The target is the bacterial hydrogenase expression/formation protein HypC.

Target sequence: MCLAVPGKLIEKKENTGVVELMGVKREVSLILCPSASVNDYVLVHAGFVIDVVDEEAALATIKLLQELEEKNAEHHFAN

Starting nanobody, numbered sequentially along the chain: QVQLVESGGGLVQAGDSLRLSCAASGRTFGVVLEGWFRQALGKEREFVAVIFVDDGIKYYTDSVKGRFTISRDNAKNTVYLQMNSLKPEDTAVYYCARIEVDDDEDSGYPTFEIYWGQGTQVTVSS

Backbone model:
């Protein structure tokens, strides 16, 4: 299942941009949400920005993703 | 190459329903999403509803959530927009759109091609 993932829009060129999440950069299309601006937090699905989201909500979601990643790494090393 | 043909537009009263259809023809591969955009007089074109081909997940612009439903008939290669509880602010030219991954350029960044239909007018009177 592919969920919409939050990230920070760090570059914008016409209908494309770059979104960063936890140090990983992905090129995205802005055709669905052309009003998104650099430094906005956005939701991304299948390479498309679908919405601009509140910064506080985005950071809370990112924190949860980081905590899940840390727990997965601990389990792998414990085995 | 890809041709998109919309139908189903018209003049209706507030509260009425309409169903738009978009039949696609021509050879295509790499289809990422299909959907509907609209452009009201004096405004920029905005997305209304899209469906992603691989997972079937749908997104709607806020002003139509709960009233419009996008659906797809794979056998007919046709996308529909069921528009219920229409309001005067829904008045616009509605465009069917299809977005495909633009071929095998090795530029480091993939590009998307967007194909548009000719548009169908929807007018909602109060």
């Amino acid at each position: 299942m592919c969920l919409a993932v939050p990230g920070k829009l760090i570059e914008k060129k016409e209908n494309t941009g770059v979104v960063e999440l936890m140090g990983v950069k992905r090129e995205v299309s802005l055709i669905l949400c052309p009003s998104a601006s650099v430094n906005d937090y956005v939701l991304v699905h299948a390479g498309f920005v679908i919405d601009v989201v509140d910064e506080e909500a985005a950071l809370a979601t990112i924190k949860l993703l980081q905590e899940l990643e840390e727990k997965n790494a601990e389990h792998h090393f414990a085995n | 190459q890809v041709q998109l043909v919309e139908s189903g537009g018209g003049l209706v009263q507030a509260g009425d329903s309409l169903r738009l259809s978009c039949a696609a023809s021509g050879r295509t591969f790499g289809v990422v999403l299909e959907g509907w955009f609209r452009q009201a007089l004096g405004k920029e074109r905005e997305f209304v509803a899209v469906i992603f081909v691989d997972d079937g997940i749908k997104y709607y612009t806020d002003s139509v959530k709960g009233r419009f439903t996008i659906s797809r008939d794979n056998a007919k290669n046709t996308v529909y927009l069921q528009m219920n509880s229409l309001k005067p602010e829904d008045t616009a030219v509605y465009y069917c759109a299809r977005i495909e991954v633009d071929d095998d350029e090795d530029s480091g960044y993939p590009t998307f091609e967007i194909y548009w239909g000719q548009g169908t007018q929807v007018t909602v009177s109060s």

All structures and outcomes here are predictions from a structural model, plausible but unverified by experiment.

## Candidate 1

Q: How do the binder's CDR3 substitutions D106E and I114E compare with the start?

A: They rank better. Position 106 has no lasting target contact either way. I114 only grazes target I31, whereas E114 rests against it, perhaps through its longer reach. Binder F37 also gains I31, while binder I57 loses its packing and Y59 its hydrogen bond with target H45. This candidate becomes the reference.

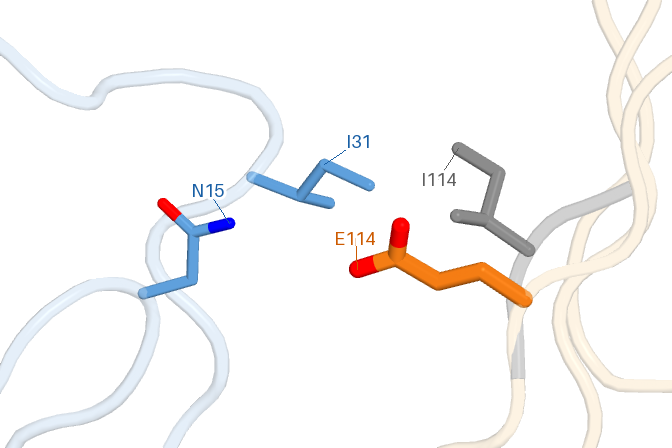
I114E is shown near target N15 and I31, with the old side chain gray, the new one orange and target residues blue. Here and below, any dashes link polar atoms that lie close in one sampled model; the text goes by what most predictions agree on, which may be fewer bonds.

## Candidate 2

Q: What do F52L in CDR2 and Y109I in CDR3 do?

A: They are predicted to be harmless, ranking about level with the reference, which stays. The smaller L52 keeps target H45 and F48 but loses A46 and I50. I109 brushes target E27, where Y109 had no stable contact. Binder I57 and Y59 recover their H45 contacts and E114 hydrogen-bonds to target N15, possibly offsetting the losses.

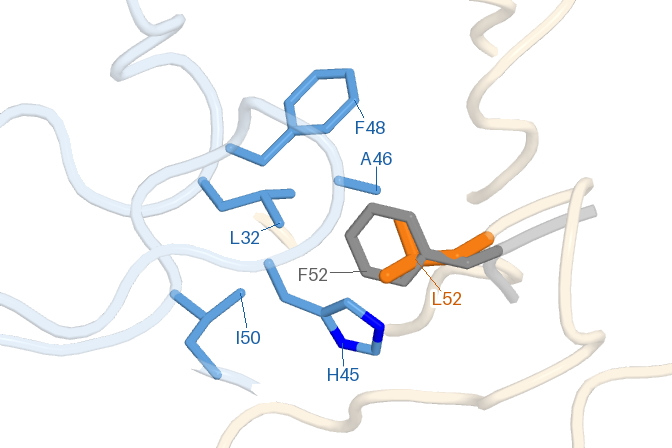
F52L is shown with target L32, H45, A46, F48 and I50.

## Candidate 3

Q: What follows from V32T in CDR1, Y59D in CDR2, and V101Q and Y109S in CDR3?

A: The modelled interface improves. Q101's amide hydrogen-bonds to the backbone of target A46 and S109 lies against target E27, where neither predecessor held a contact. Binder I99 gains target I31, and E114 bonds to target N15. In exchange, T32 only skims target F48, D59 loses target H45 and nearly leaves I50, and binder F52 loses I50. The gains seem to outweigh this, though no substitution can be credited alone. All four enter the reference.

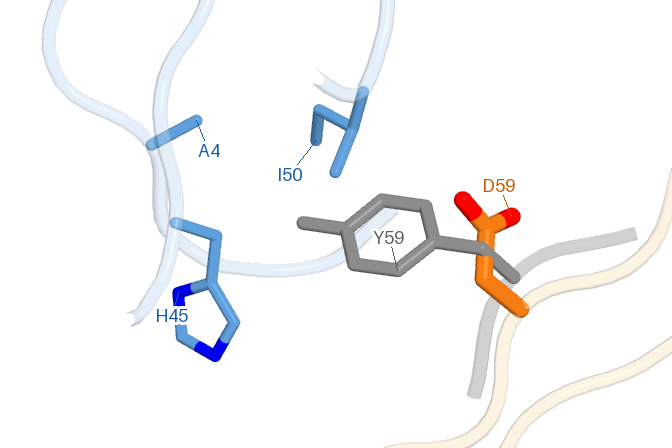
Y59D is shown with target A4, H45 and I50.

## Candidate 4

Q: How do P110H and F112T fare in CDR3?

A: They rank far worse. H110 keeps proline's contact with target E27, but F112 lay across target E27, V28 and S29, and T112 holds none of them. Binder I99, Q101 and S109 also lose contacts. Threonine is probably too small to cover this strand as the ring did.

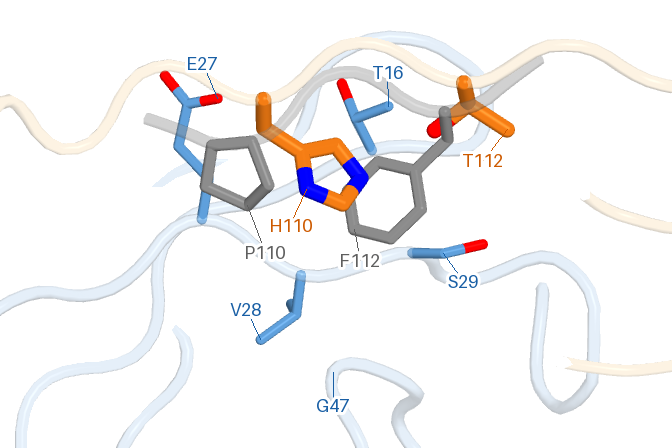
F112T and P110H are shown with target T16, E27, V28, S29 and G47.

## Candidate 5

Q: What happens with L33I in CDR1, I57V in CDR2, and I99F and S109A in CDR3?

A: The candidate comes out far behind in the prediction. I33 keeps target F48 but loses L32, V57 trades target C2 for a faint touch on H45, and A109 nearly leaves target E27. F99 retains target I31 and F48, yet binder Q101 loses its hydrogen bond, F37 loses target L32, and F112 exchanges target V28 for F48. Altered branching and added bulk may unsettle the hydrophobic fit.

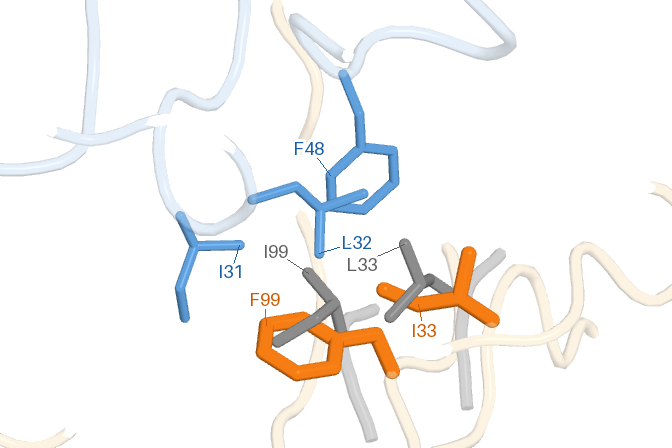
I99F and L33I are shown with target I31, L32 and F48.

## Candidate 6

Q: What is the effect of L33E with S109L?

A: The pair underperforms badly in silico, and the model cannot place the binder reliably. In the reference, L33 sits against target L32 and F48, where burying a charged glutamate would probably be costly. Leucine also replaces the small serine beside target E27.

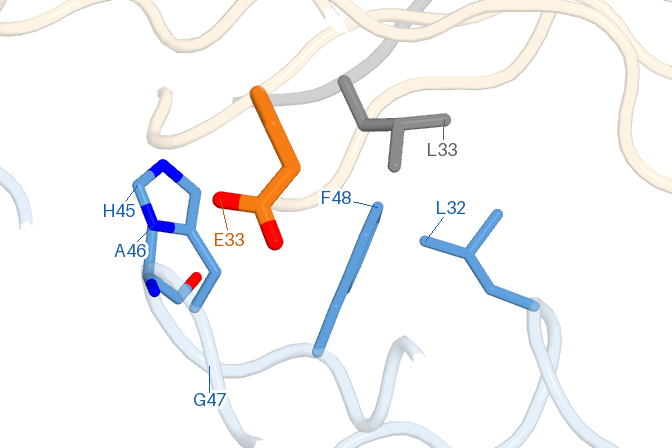
L33E is shown with target L32, H45, A46, G47 and F48.

## Candidate 7

Q: How do F52Y, D55N, I57V and F112V compare with the reference?

A: They rank far worse, with no dependable binding arrangement. F52Y adds a hydroxyl to a ring lying among target L32, H45, A46 and F48. D55N neutralizes the hydrogen-bond partner of target H45, I57V shortens the side chain at target C2, and F112V removes the ring over the target strand. Any of these could contribute.

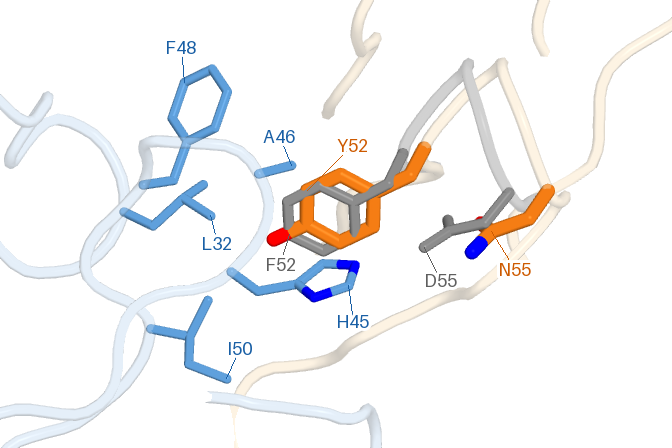
F52Y and D55N are laid onto the reference pose, with target L32, H45, A46, F48 and I50.

## Candidate 8

Q: What do T32L, V50T, I99P and F112L bring?

A: They are predicted to be very harmful, leaving the binder's position uncertain. T32L adds bulk near target F48, and V50T in CDR2 brings a hydroxyl to the nonpolar contact with target L32. Proline may distort the backbone where I99 met target I31 and F48, while L112 lacks phenylalanine's flat face.

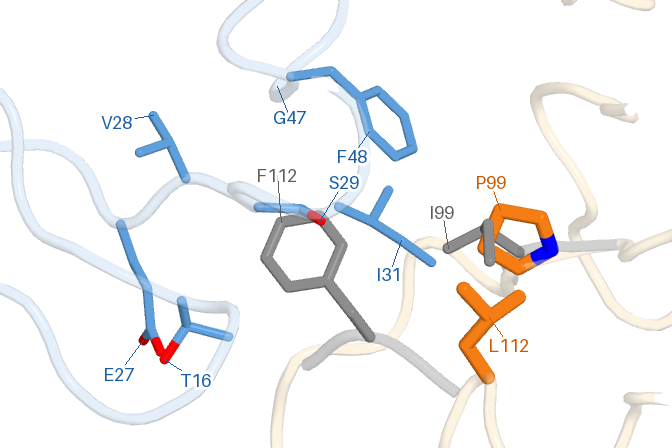
F112L and I99P are laid onto the reference pose, with target residues including E27, V28, S29, I31 and F48.

## Candidate 9

Q: How does the binder respond to T32I and D59R?

A: It ranks worse. I32 merely grazes target A46 and F48. Where D59 hardly reached target I50, R59 lies against it, hydrogen-bonds to its backbone and forms a salt bridge with target D51. Binder F52 gains I50 and F112 gains F48. However, binder L33 and F37 lose target L32, and I99 loses target I31, suggesting that this central packing matters more than the additions.

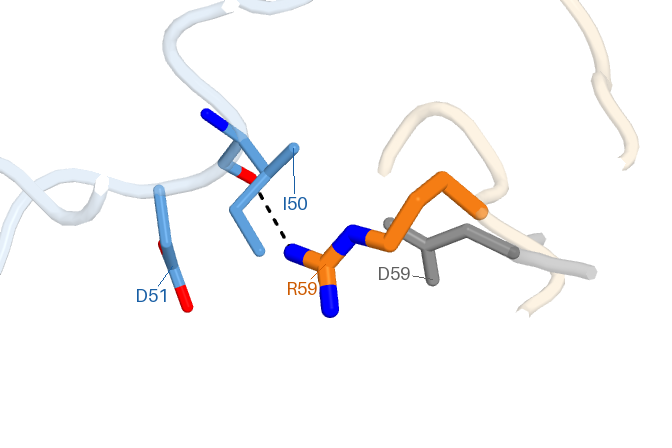
D59R is shown with target I50 and D51.

## Candidate 10

Q: What results from D55K and F112N?

A: The modelled interface deteriorates sharply, and no placement is convincing. Lysine reverses the charge of the residue that hydrogen-bonded to target H45. Small, polar asparagine is unlikely to reproduce the ring's coverage of target E27, V28 and S29.

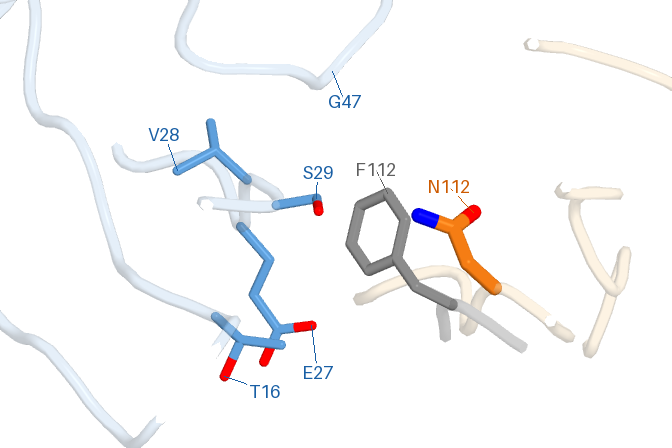
F112N is shown with target T16, E27, V28, S29 and G47.

## Candidate 11

Q: Where do L33S and I57H leave the design?

A: They leave it far behind in the prediction, without a settled pose. Serine probably cannot fill leucine's space against target L32 and F48, and histidine brings a polar ring where I57 met target C2.

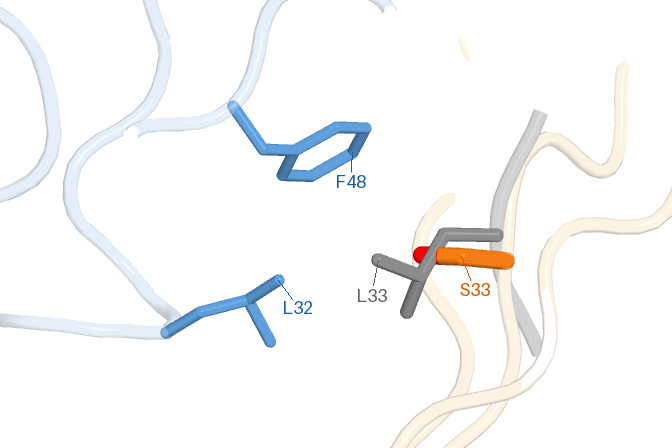
L33S is shown with target L32 and F48.

## Candidate 12

Q: How does F52M fare alongside S109L?

A: The pair ranks far worse, and the model finds no trustworthy complex. Flexible methionine replaces the ring against target L32, H45, A46 and F48, and leucine adds bulk near target E27. Candidate 2 tolerated aliphatic residues at both positions in an earlier reference, so the cause is unclear.

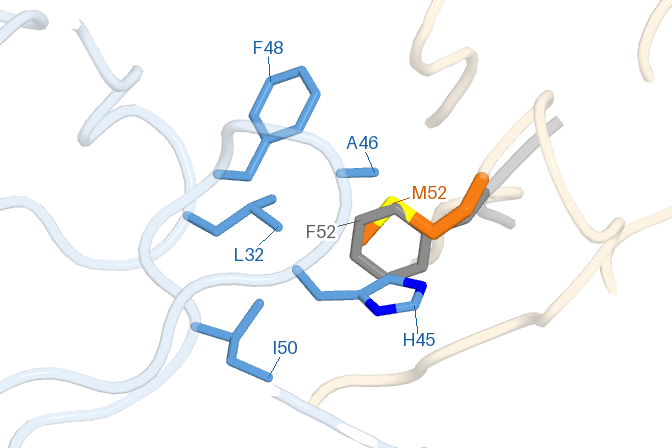
F52M is shown with target L32, H45, A46, F48 and I50.

## Candidate 13

Q: What comes of T32W, I57V, I99L and P110I?

A: They underperform heavily in silico, with the pose unresolved. Tryptophan may crowd target F48, which T32 only skimmed, and L99 changes the branching against target I31 and F48. The side chains facing target C2 and E27 change too, so the blame cannot be assigned.

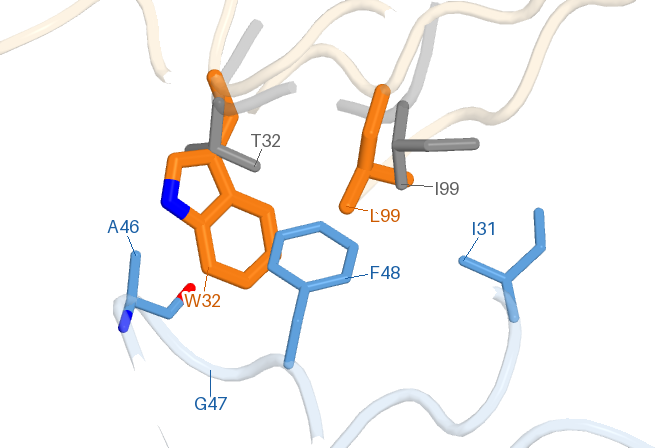
I99L and T32W are laid onto the reference pose, with target I31, A46, G47 and F48.

## Candidate 14

Q: What do F52L, I57Y, S109A and F112P do together?

A: The modelled interface deteriorates severely, leaving no reliable placement. F52L appeared in the neutral candidate 2, so suspicion falls more on the others: a bulky tyrosine by target C2, a lost hydroxyl by target E27, and proline replacing the ring across target E27, V28 and S29.

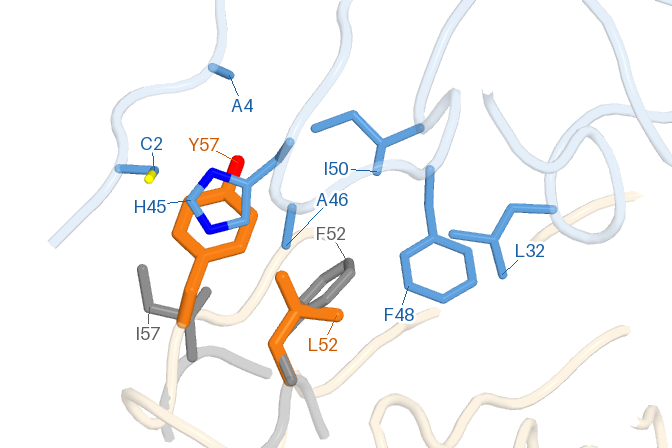
F52L and I57Y are shown with target C2, A4, L32, H45, A46, F48 and I50.

## Candidate 15

Q: How do I99V and P110T compare with the reference?

A: They come out ahead in the prediction. V99 keeps target I31 and F48 with a smaller, still beta-branched side chain. T110 preserves the contact with target E27 and adds a backbone hydrogen bond to it, plausibly because threonine has the backbone NH that proline lacks. Binder S109 loosens from E27. Both substitutions join the reference.

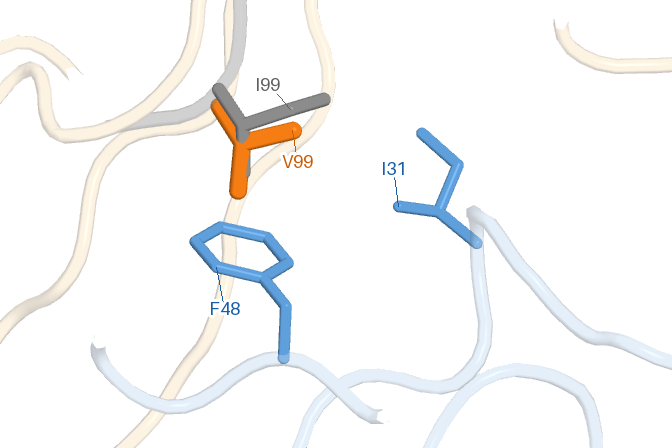
I99V is shown with target I31 and F48.

## Candidate 16

Q: What is the outcome of T32I, S109R, F112H and E114R?

A: The candidate ranks far worse, and its position on the target is undetermined. E114R reverses the charge of a residue that bonded to target N15 and leaned on I31, while F112H makes the strand-covering ring smaller and more polar. Both could disturb CDR3, as could added bulk near target F48 and E27.

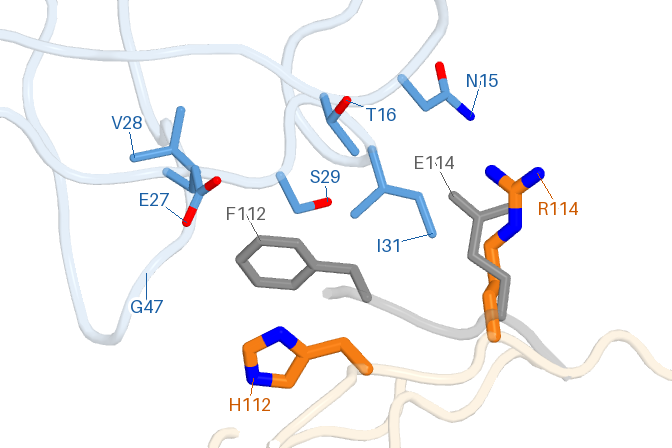
F112H and E114R are laid onto the reference pose, with target residues including N15, E27, V28, S29 and I31.

## What the predictions favor

Candidate 15 is the best design, carrying V32T, Y59D, I99V, V101Q, D106E, Y109S, P110T and I114E. It ranks far better than the start, with moderate confidence in its modelled interface.

Final sequence: QVQLVESGGGLVQAGDSLRLSCAASGRTFGVTLEGWFRQALGKEREFVAVIFVDDGIKDYTDSVKGRFTISRDNAKNTVYLQMNSLKPEDTAVYYCARVEQDDDEESGSTTFEEYWGQGTQVTVSS

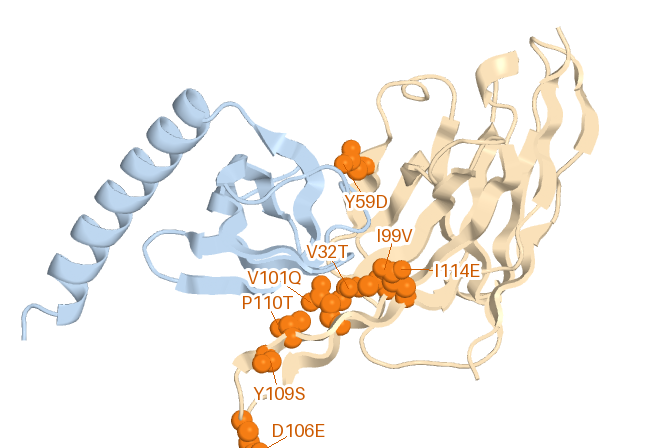
The final complex is shown with the target pale blue, the binder pale orange and side chains that differ from the start as orange spheres.

The predictions favor a hydrophobic center around target I31, L32 and F48, supplied by binder L33, V50, F52 and V99 with framework F37, F47 and W116. They favor leucine at 33, a compact beta-branched residue at 99, and phenylalanine at 112 to cover target E27, V28 and S29. Around this center, the binder offers hydrogen bonds: D55 to target H45, Q101 to the target A46 backbone, E114 to target N15, and a backbone bond between T110 and target E27.

Every candidate replacing L33, D55, I57 or F112 ranks far worse, though always alongside other substitutions. The predictions also argue against polar groups in the hydrophobic center, extra bulk at 32 or 99, and a peripheral salt bridge gained at the expense of packing on target I31 and L32.